Client: What is the target?

Consultant: It is the ribosomal silencing factor RsfS from Deferribacter, possibly just one domain of it. The modelled site spans a set of strands, neighbouring loops and a helical stretch near the C-terminus.

Client: The target sequence is: MENLKLIYNVLDDKKGEDIVIYDIKNVSSIADFMVICTCTSEVHLEAVANELLFVMKHEKDLLPIAVDGLGKSRWVCIDFGDVIIHLMTDDVRKFYDLESIWGDCDKVSV

The starting binder, a nanobody, is: QVQLQESGGGLVQPGGSLRLSCAASGTSVRIGRHGWYRQAPGKERELVASIYFDVDTKYAESVEGRFTISRDNVKNTLYLQMNSLKPEDTAMYYCRDAVTGSWGQGTQVTVSS

Structure prediction before any mutation:
Amino acid sequence: MENLKLIYNVLDDKKGEDIVIYDIKNVSSIADFMVICTCTSEVHLEAVANELLFVMKHEKDLLPIAVDGLGKSRWVCIDFGDVIIHLMTDDVRKFYDLESIWGDCDKVSV
Amino acid sequence: QVQLQESGGGLVQPGGSLRLSCAASGTSVRIGRHGWYRQAPGKERELVASIYFDVDTKYAESVEGRFTISRDNVKNTLYLQMNSLKPEDTAMYYCRDAVTGSWGQGTQVTVSS
């Protein structure tokens, strides 16, 4: 929860849109929480991802297990272990429709 | 840098089986969406199977019930188990990471008697 609150605040402060957090513990063995956030462009997405990585390292000493898509696409995925973050442009978010996969999970408020 | 390397293709008789592998580096098969595509001569590349995380799999109608997509997170490898192979399954098979938009070089599968 403390890490989720910090993650949400970074995304919100960096003007991420439509931020949703799903509690996926009951449907996935890989992570506890899934965060989805819309960014307006590849440049914005990269800036948000880099800020999130910086803040989580310096405030929580939390390094990602994996980062995919940074600097190369309209979709960045950051794996912090218990929490997975998807940063996507609106068109990519709608096309892959991750919310239909997770929509029956509880949403988390921070 | 992302690299995807397919292997496991070859020549097989109708009704046979093959298992394709896609070894990934610079990206993780654990997260995001990964898939297998195929392209037969003179045809467009088409989705065969995709997997998202550990919760969602999709298959082309023509392969459903015969093919199974899976992965090994320790080896960072994506698999396609292909059973009950038919001549129409003959194609070059490609691994794709949707998050990065990356493609492998492909592995040829040929089903003929």

Consultant: Numbering runs sequentially along each chain, not by an antibody scheme. Structures and outcomes are all computed, not measured, with binding changes reflecting how a structure prediction model rates each variant's interface. Each candidate is built on and compared with the incumbent, the best design so far.

Client: What do S28V and D56N do?

Consultant: They are predicted to weaken binding sharply. Binder S28 had a backbone hydrogen bond to target D68, and binder D56 lay against target I101. The candidate has no reliable pose, so the contacts cannot say which substitution is responsible.

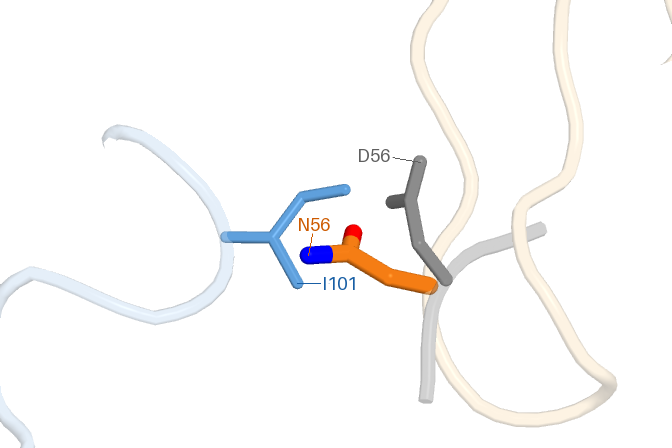
D56N beside target I101, with the old side chain gray, the new one orange and target residues blue. The close-ups each come from a single predicted structure, whose polar contacts are dashed; the description keeps to bonds found in a majority of the models.

Client: And F53W with D54L, in CDR2?

Consultant: This is a much poorer predicted binder, with no dependable pose. F53 sat among target S28, I30, M34, I84 and W102, while D54 hydrogen-bonded to target S28 and S29. Tryptophan may be too bulky, and leucine's side chain cannot form those bonds, but the effects are inseparable.

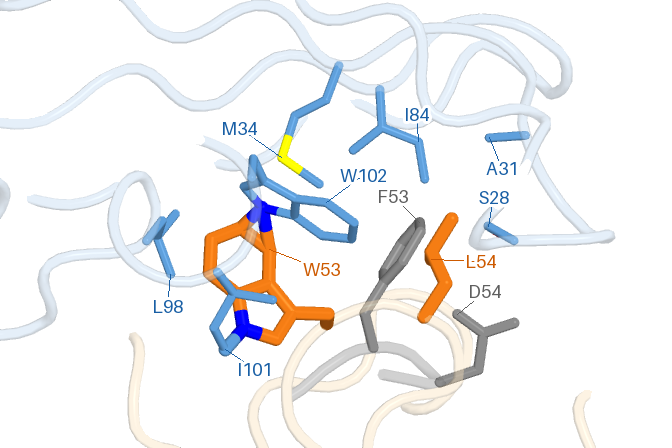
F53W and D54L with target S28, M34, I84 and W102.

Client: What about F53M and A98V?

Consultant: The pair is predicted to strengthen binding and becomes the incumbent. M53 gives up target S28 but keeps I30, M34, I84 and W102. V98, like the alanine, touches target Y96, and binder I31 gains target I84. Flexible methionine may fit this hydrophobic patch better, and valine offers more nonpolar surface, though neither earns the credit alone.

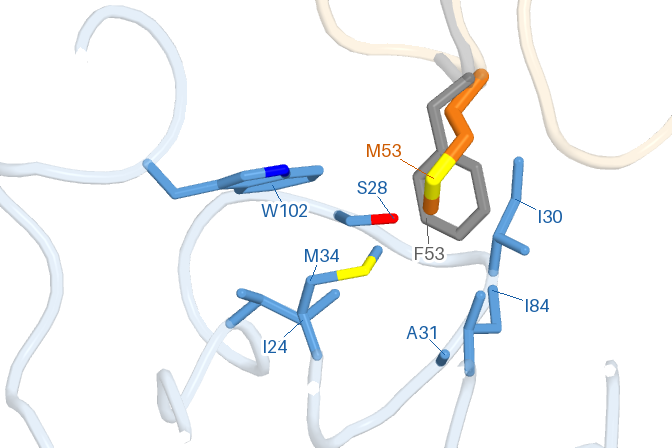
F53M with target I30, M34, I84 and W102.

Client: How does T100D fare in CDR3?

Consultant: It gives a better predicted binder and is carried forward. Threonine only grazed the target's D68 to S73 region. Aspartate rests on target G69 and forms a salt bridge with K72, while binder V99 gains target V76. These additions plausibly outweigh sitting near the like-charged target D68.

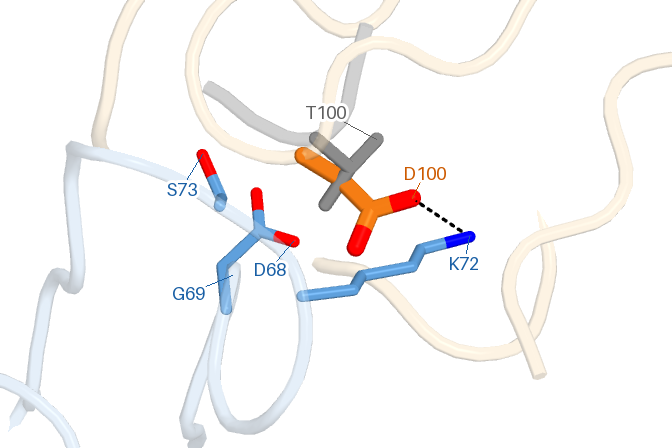
T100D with target D68, G69, K72 and S73.

Client: Suppose we combine I31K and D54Y?

Consultant: Predicted binding drops steeply, and the incumbent stays. I31, in CDR1, lay against target C77, D79 and I84, and D54 bonded to the target's S28–S29 loop. No trustworthy pose emerges. A partly buried lysine or lost hydrogen bonds could be responsible.

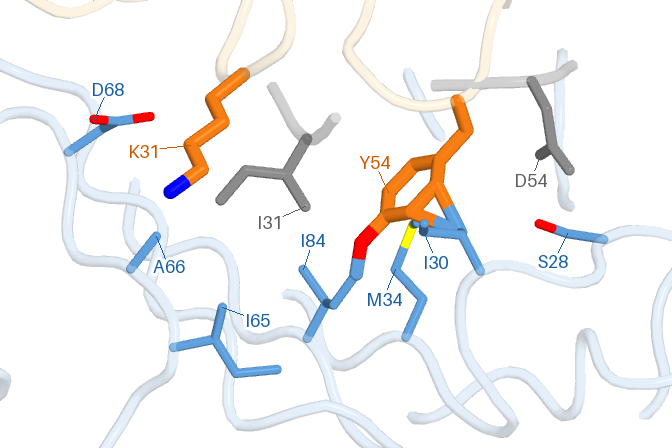
I31K and D54Y with target S28, I30, D68 and I84.

Client: What happens with D56G and V98I?

Consultant: Together they are predicted to weaken binding. Glycine loses D56's contact with target I101, and binder R30 loses its hydrogen bond to the target I30 backbone. I98 keeps target Y96 and adds W75, which binder R33 also reaches. Those gains apparently fail to compensate for the lost contact or a floppier CDR2.

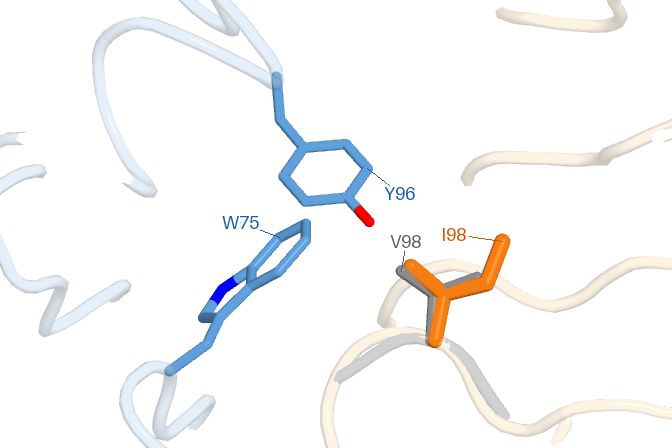
V98I with target W75 and Y96.

Client: And D97K plus V99I?

Consultant: That makes a far poorer predicted binder. Locally it looks attractive: K97 turns repulsion from target D68 into a salt bridge, and I99 adds target C77 to valine's contacts with D68, W75 and V76. However, binder R33 leaves target Y96, and binder Y52 stops packing against target H86. The interface may have shifted, but the contacts hardly explain so large a loss.

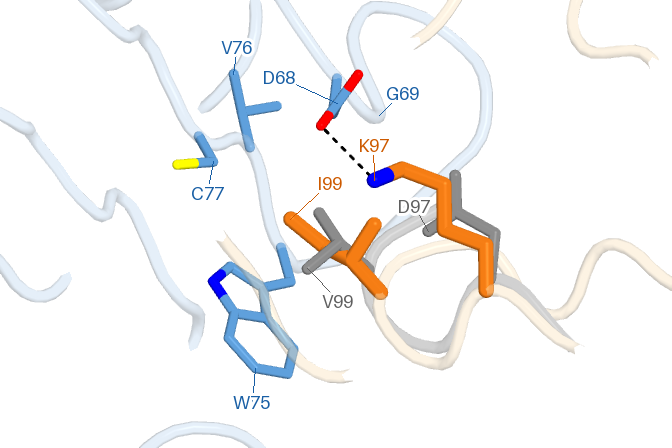
D97K and V99I with target D68, W75, V76 and C77.

Client: How about T27K with Y52V?

Consultant: They are predicted to weaken binding greatly. K27 replaces threonine's hydrogen bond to target D68 with a salt bridge. In CDR2, Y52 hydrogen-bonded to target H86 and W102 and nestled against them, L98 and I101, whereas valine touches only target W75. Emptying that pocket is the likelier cause, though it is not isolated here.

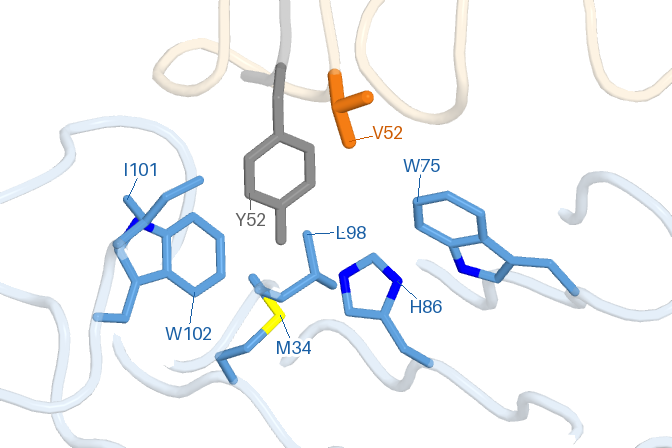
Y52V with target W75, H86, L98, I101 and W102.

Client: What comes of R33K and D54Y?

Consultant: The result is a poorer predicted binder. K33 adds target W75 to arginine's contact with Y96. Y54 keeps target I30 but forfeits the hydrogen bonds to S28 and S29, while binder M53 loses target W102 and binder V55 loses target V27 and S28. This suggests a small polar side chain at 54 helps seat CDR2.

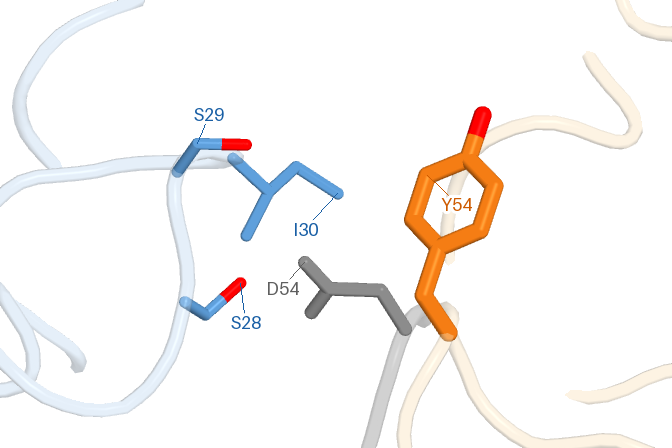
D54Y with target S28, S29 and I30.

Client: And Y52L alone?

Consultant: It is predicted to weaken binding. Leucine merely brushes target H86, L98 and I101, both of tyrosine's hydrogen bonds disappear, and binder M53 loses target W102. Hydrophobicity alone seems insufficient in this pocket.

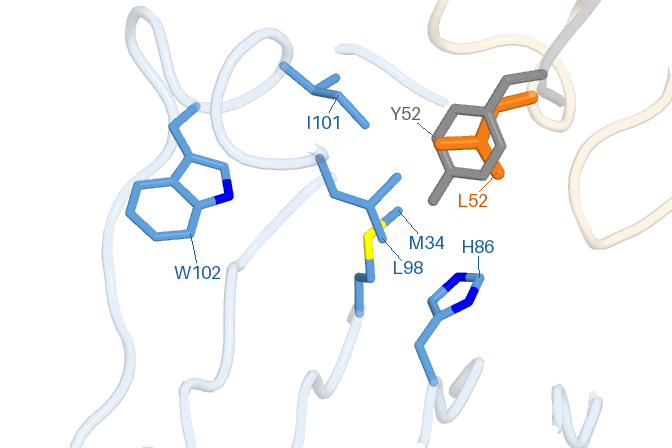
Y52L with target H86, L98, I101 and W102.

Client: What do R96Q and D100W bring?

Consultant: A large fall in predicted binding. Binder R96 only skimmed target Y96, and glutamine makes no lasting contact. W100 hydrogen-bonds to target D68 and spreads over G69, L70 and G71, but the K72 salt bridge goes, as does binder V99's contact with target V76. The bulky ring may displace CDR3, or arginine may have supported the loop.

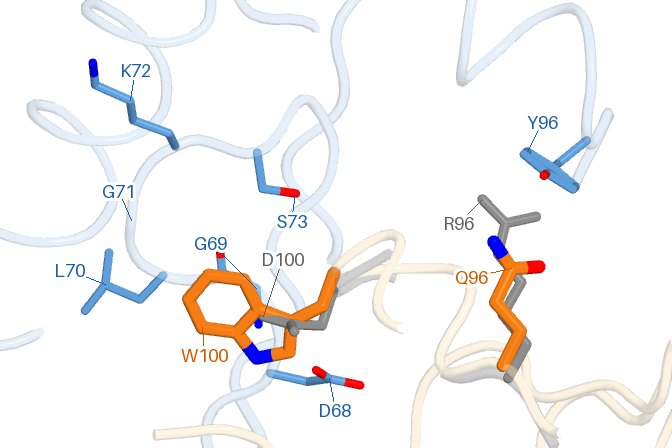
R96Q and D100W with target D68, G69, K72 and Y96.

Client: What about R30K and R33L in CDR1?

Consultant: This candidate is a better predicted binder and takes over as the incumbent. K30 still touches target I30, though arginine's bond to that backbone and its salt bridge with target D79 are gone. L33 lies against target W75 as well as Y96. An uncharged, nonpolar side chain plausibly suits those aromatic rings, but the gain belongs to the pair. Binder D100's salt bridge with target K72 is also absent from this model.

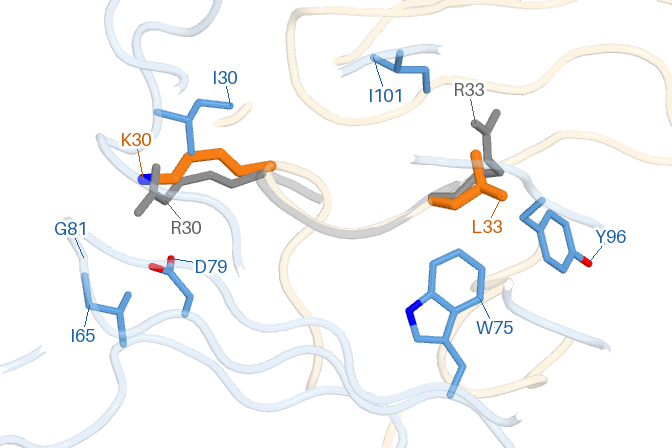
R30K and R33L with target I30, W75, D79 and Y96.

Client: Does D56M change anything?

Consultant: Predicted binding is essentially unchanged, so D56 stays. Methionine leans on target I101 just as aspartate does, suggesting the charge matters little.

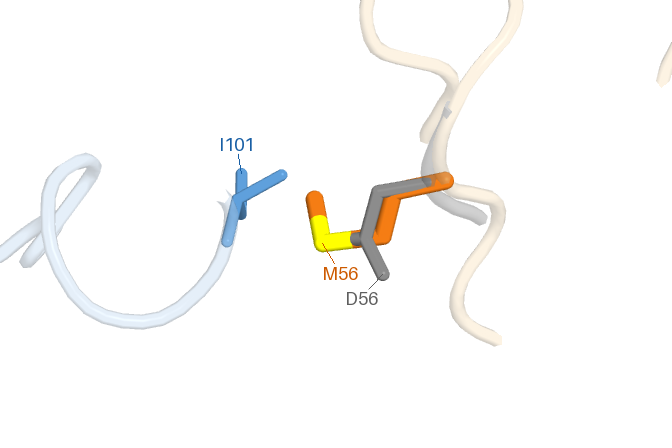
D56M beside target I101.

Client: And Y52F with D97E?

Consultant: They give a poorer predicted binder. F52 retains tyrosine's packing and adds target M34, but without the hydroxyl it loses the hydrogen bonds to H86 and W102. E97 remains near the like-charged target D68. Binder M53 also loses target W102, and binder D100 moves from target G69 to K72. The missing hydroxyl is a reasonable suspect, although E97 may contribute.

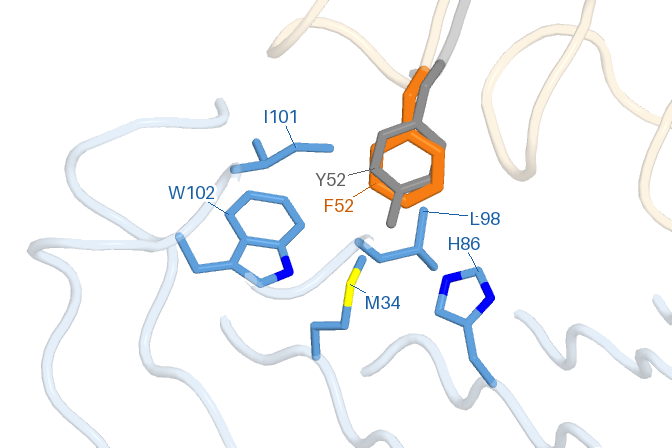
Y52F with target M34, H86, L98, I101 and W102.

Client: How does Y52K do?

Consultant: It is predicted to weaken binding severely. Lysine reaches the backbone of target Y96 and touches L98 and I101, but abandons H86 and W102. Binder D54 also loses part of its hold on the target's S28–S29 loop. A flexible, charged chain appears a poor replacement for the ring in this mostly hydrophobic pocket.

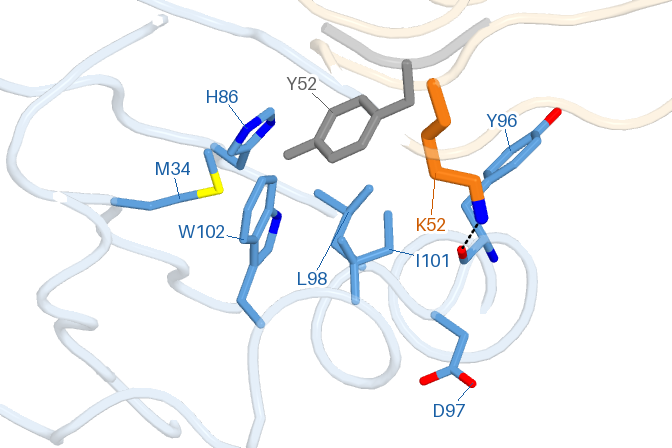
Y52K with target H86, Y96, L98, I101 and W102.

Client: What about D100S?

Consultant: Predicted binding holds about level, and the incumbent remains. Serine has only glancing contact with target D68, G69 and S73. Losing aspartate's packing on G69 may be offset by relieving its repulsion from D68.

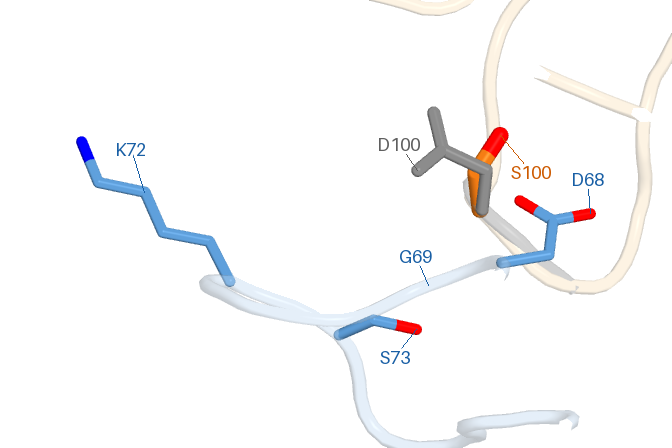
D100S with target D68, G69, K72 and S73.

Client: And S28F together with L33G?

Consultant: That is a much poorer predicted binder. Binder S28 scarcely touched target A66, and phenylalanine finds no stable partner. Glycine gives up L33's contacts with target W75 and Y96. Binder T27's hydrogen bond to target D68 also goes, and binder D54's hold loosens. Either substitution might reshape CDR1.

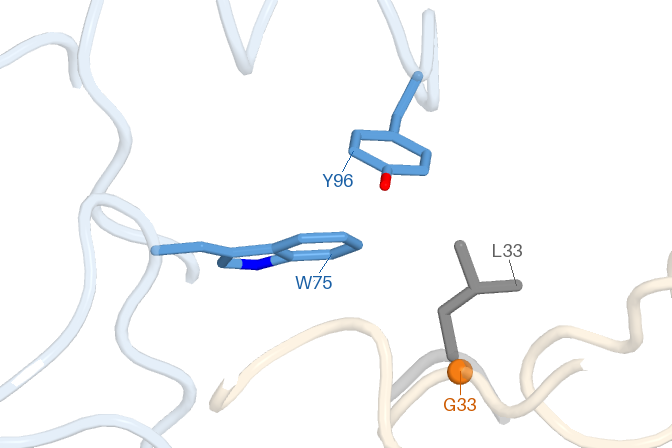
L33G with target W75 and Y96.

Client: What do D97E and D100N do?

Consultant: They are predicted to weaken binding. E97 keeps a negative charge near target D68, while N100 swaps repulsion for hydrogen bonds to D68 and the G69 backbone. Those contacts do not explain the loss. E97 appears in both this and the Y52F candidate, so its extra length is suspect, without proof.

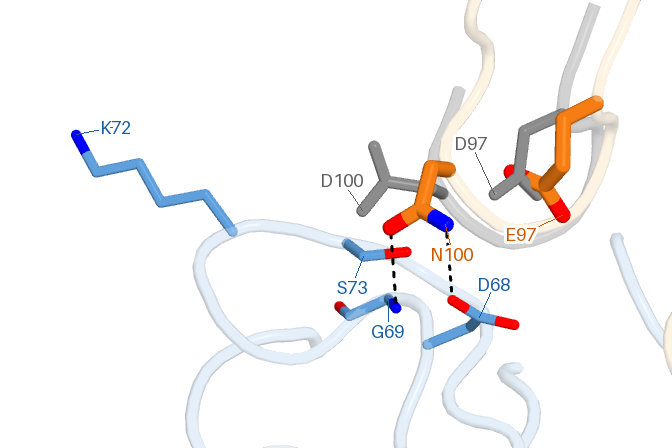
D97E and D100N with target D68, G69, K72 and S73.

Client: And V98I by itself?

Consultant: It makes no appreciable difference to predicted binding, so valine stays. Both side chains touch target Y96. This points toward D56G in the earlier pairing, although the incumbent has changed since then.

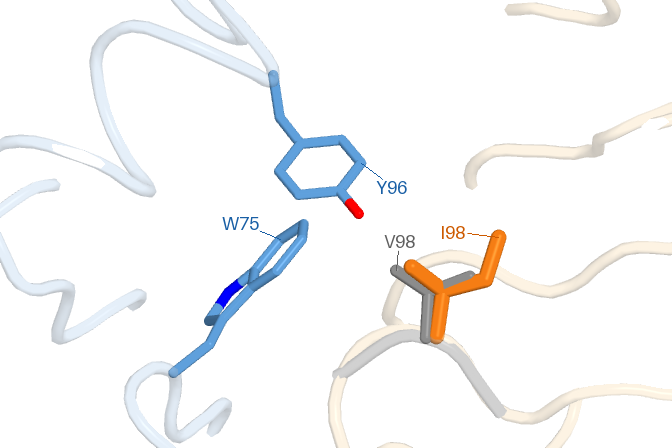
V98I with target W75 and Y96.

Client: Which design is best overall?

Consultant: The incumbent carrying R30K, R33L, F53M, A98V and T100D. It is a far better predicted binder than the start, with a confidently modelled interface.

Its sequence is: QVQLQESGGGLVQPGGSLRLSCAASGTSVKIGLHGWYRQAPGKERELVASIYMDVDTKYAESVEGRFTISRDNVKNTLYLQMNSLKPEDTAMYYCRDVVDGSWGQGTQVTVSS

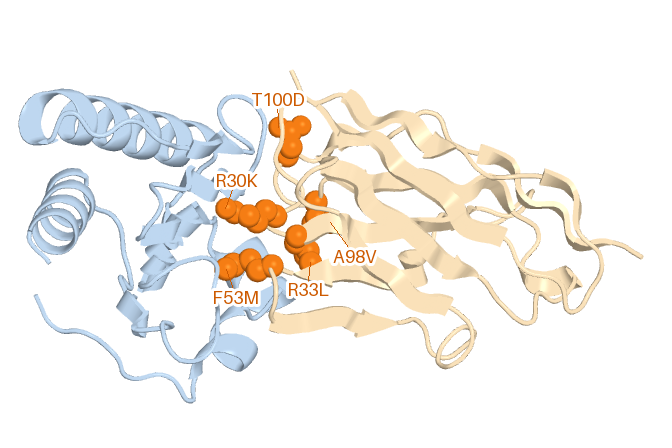
The whole final complex, with the target pale blue, the binder pale orange and side chains that differ from the start as orange spheres.

Client: So what does this target want from a binder?

Consultant: The predictions favor a CDR2 anchored by tyrosine at 52, its ring against target L98 and I101 and its hydroxyl bonding to H86 and W102. Beside it, they favor methionine at 53 on the patch around target M34 and I84, and aspartate at 54 for the target's S28–S29 loop.

They also favor nonpolar side chains across the target's strands and nearby helix: binder I31 on target C77 and D79, L33 on W75 and Y96, valine or isoleucine at 98 on Y96, and V99 on W75 and V76. Binder T27 supplies a hydrogen bond to target D68. Position 56 accepts aspartate or methionine, and position 100 aspartate or serine.

The predictions argue against replacing binder Y52 and, less directly because the substitutions came in pairs, against bulky residues at 54 or 100, glycine at 33 or 56, and glutamate at 97. Both candidates that placed a lysine against target D68 are far poorer predicted binders, so an added salt bridge should not be trusted to make up for lost packing.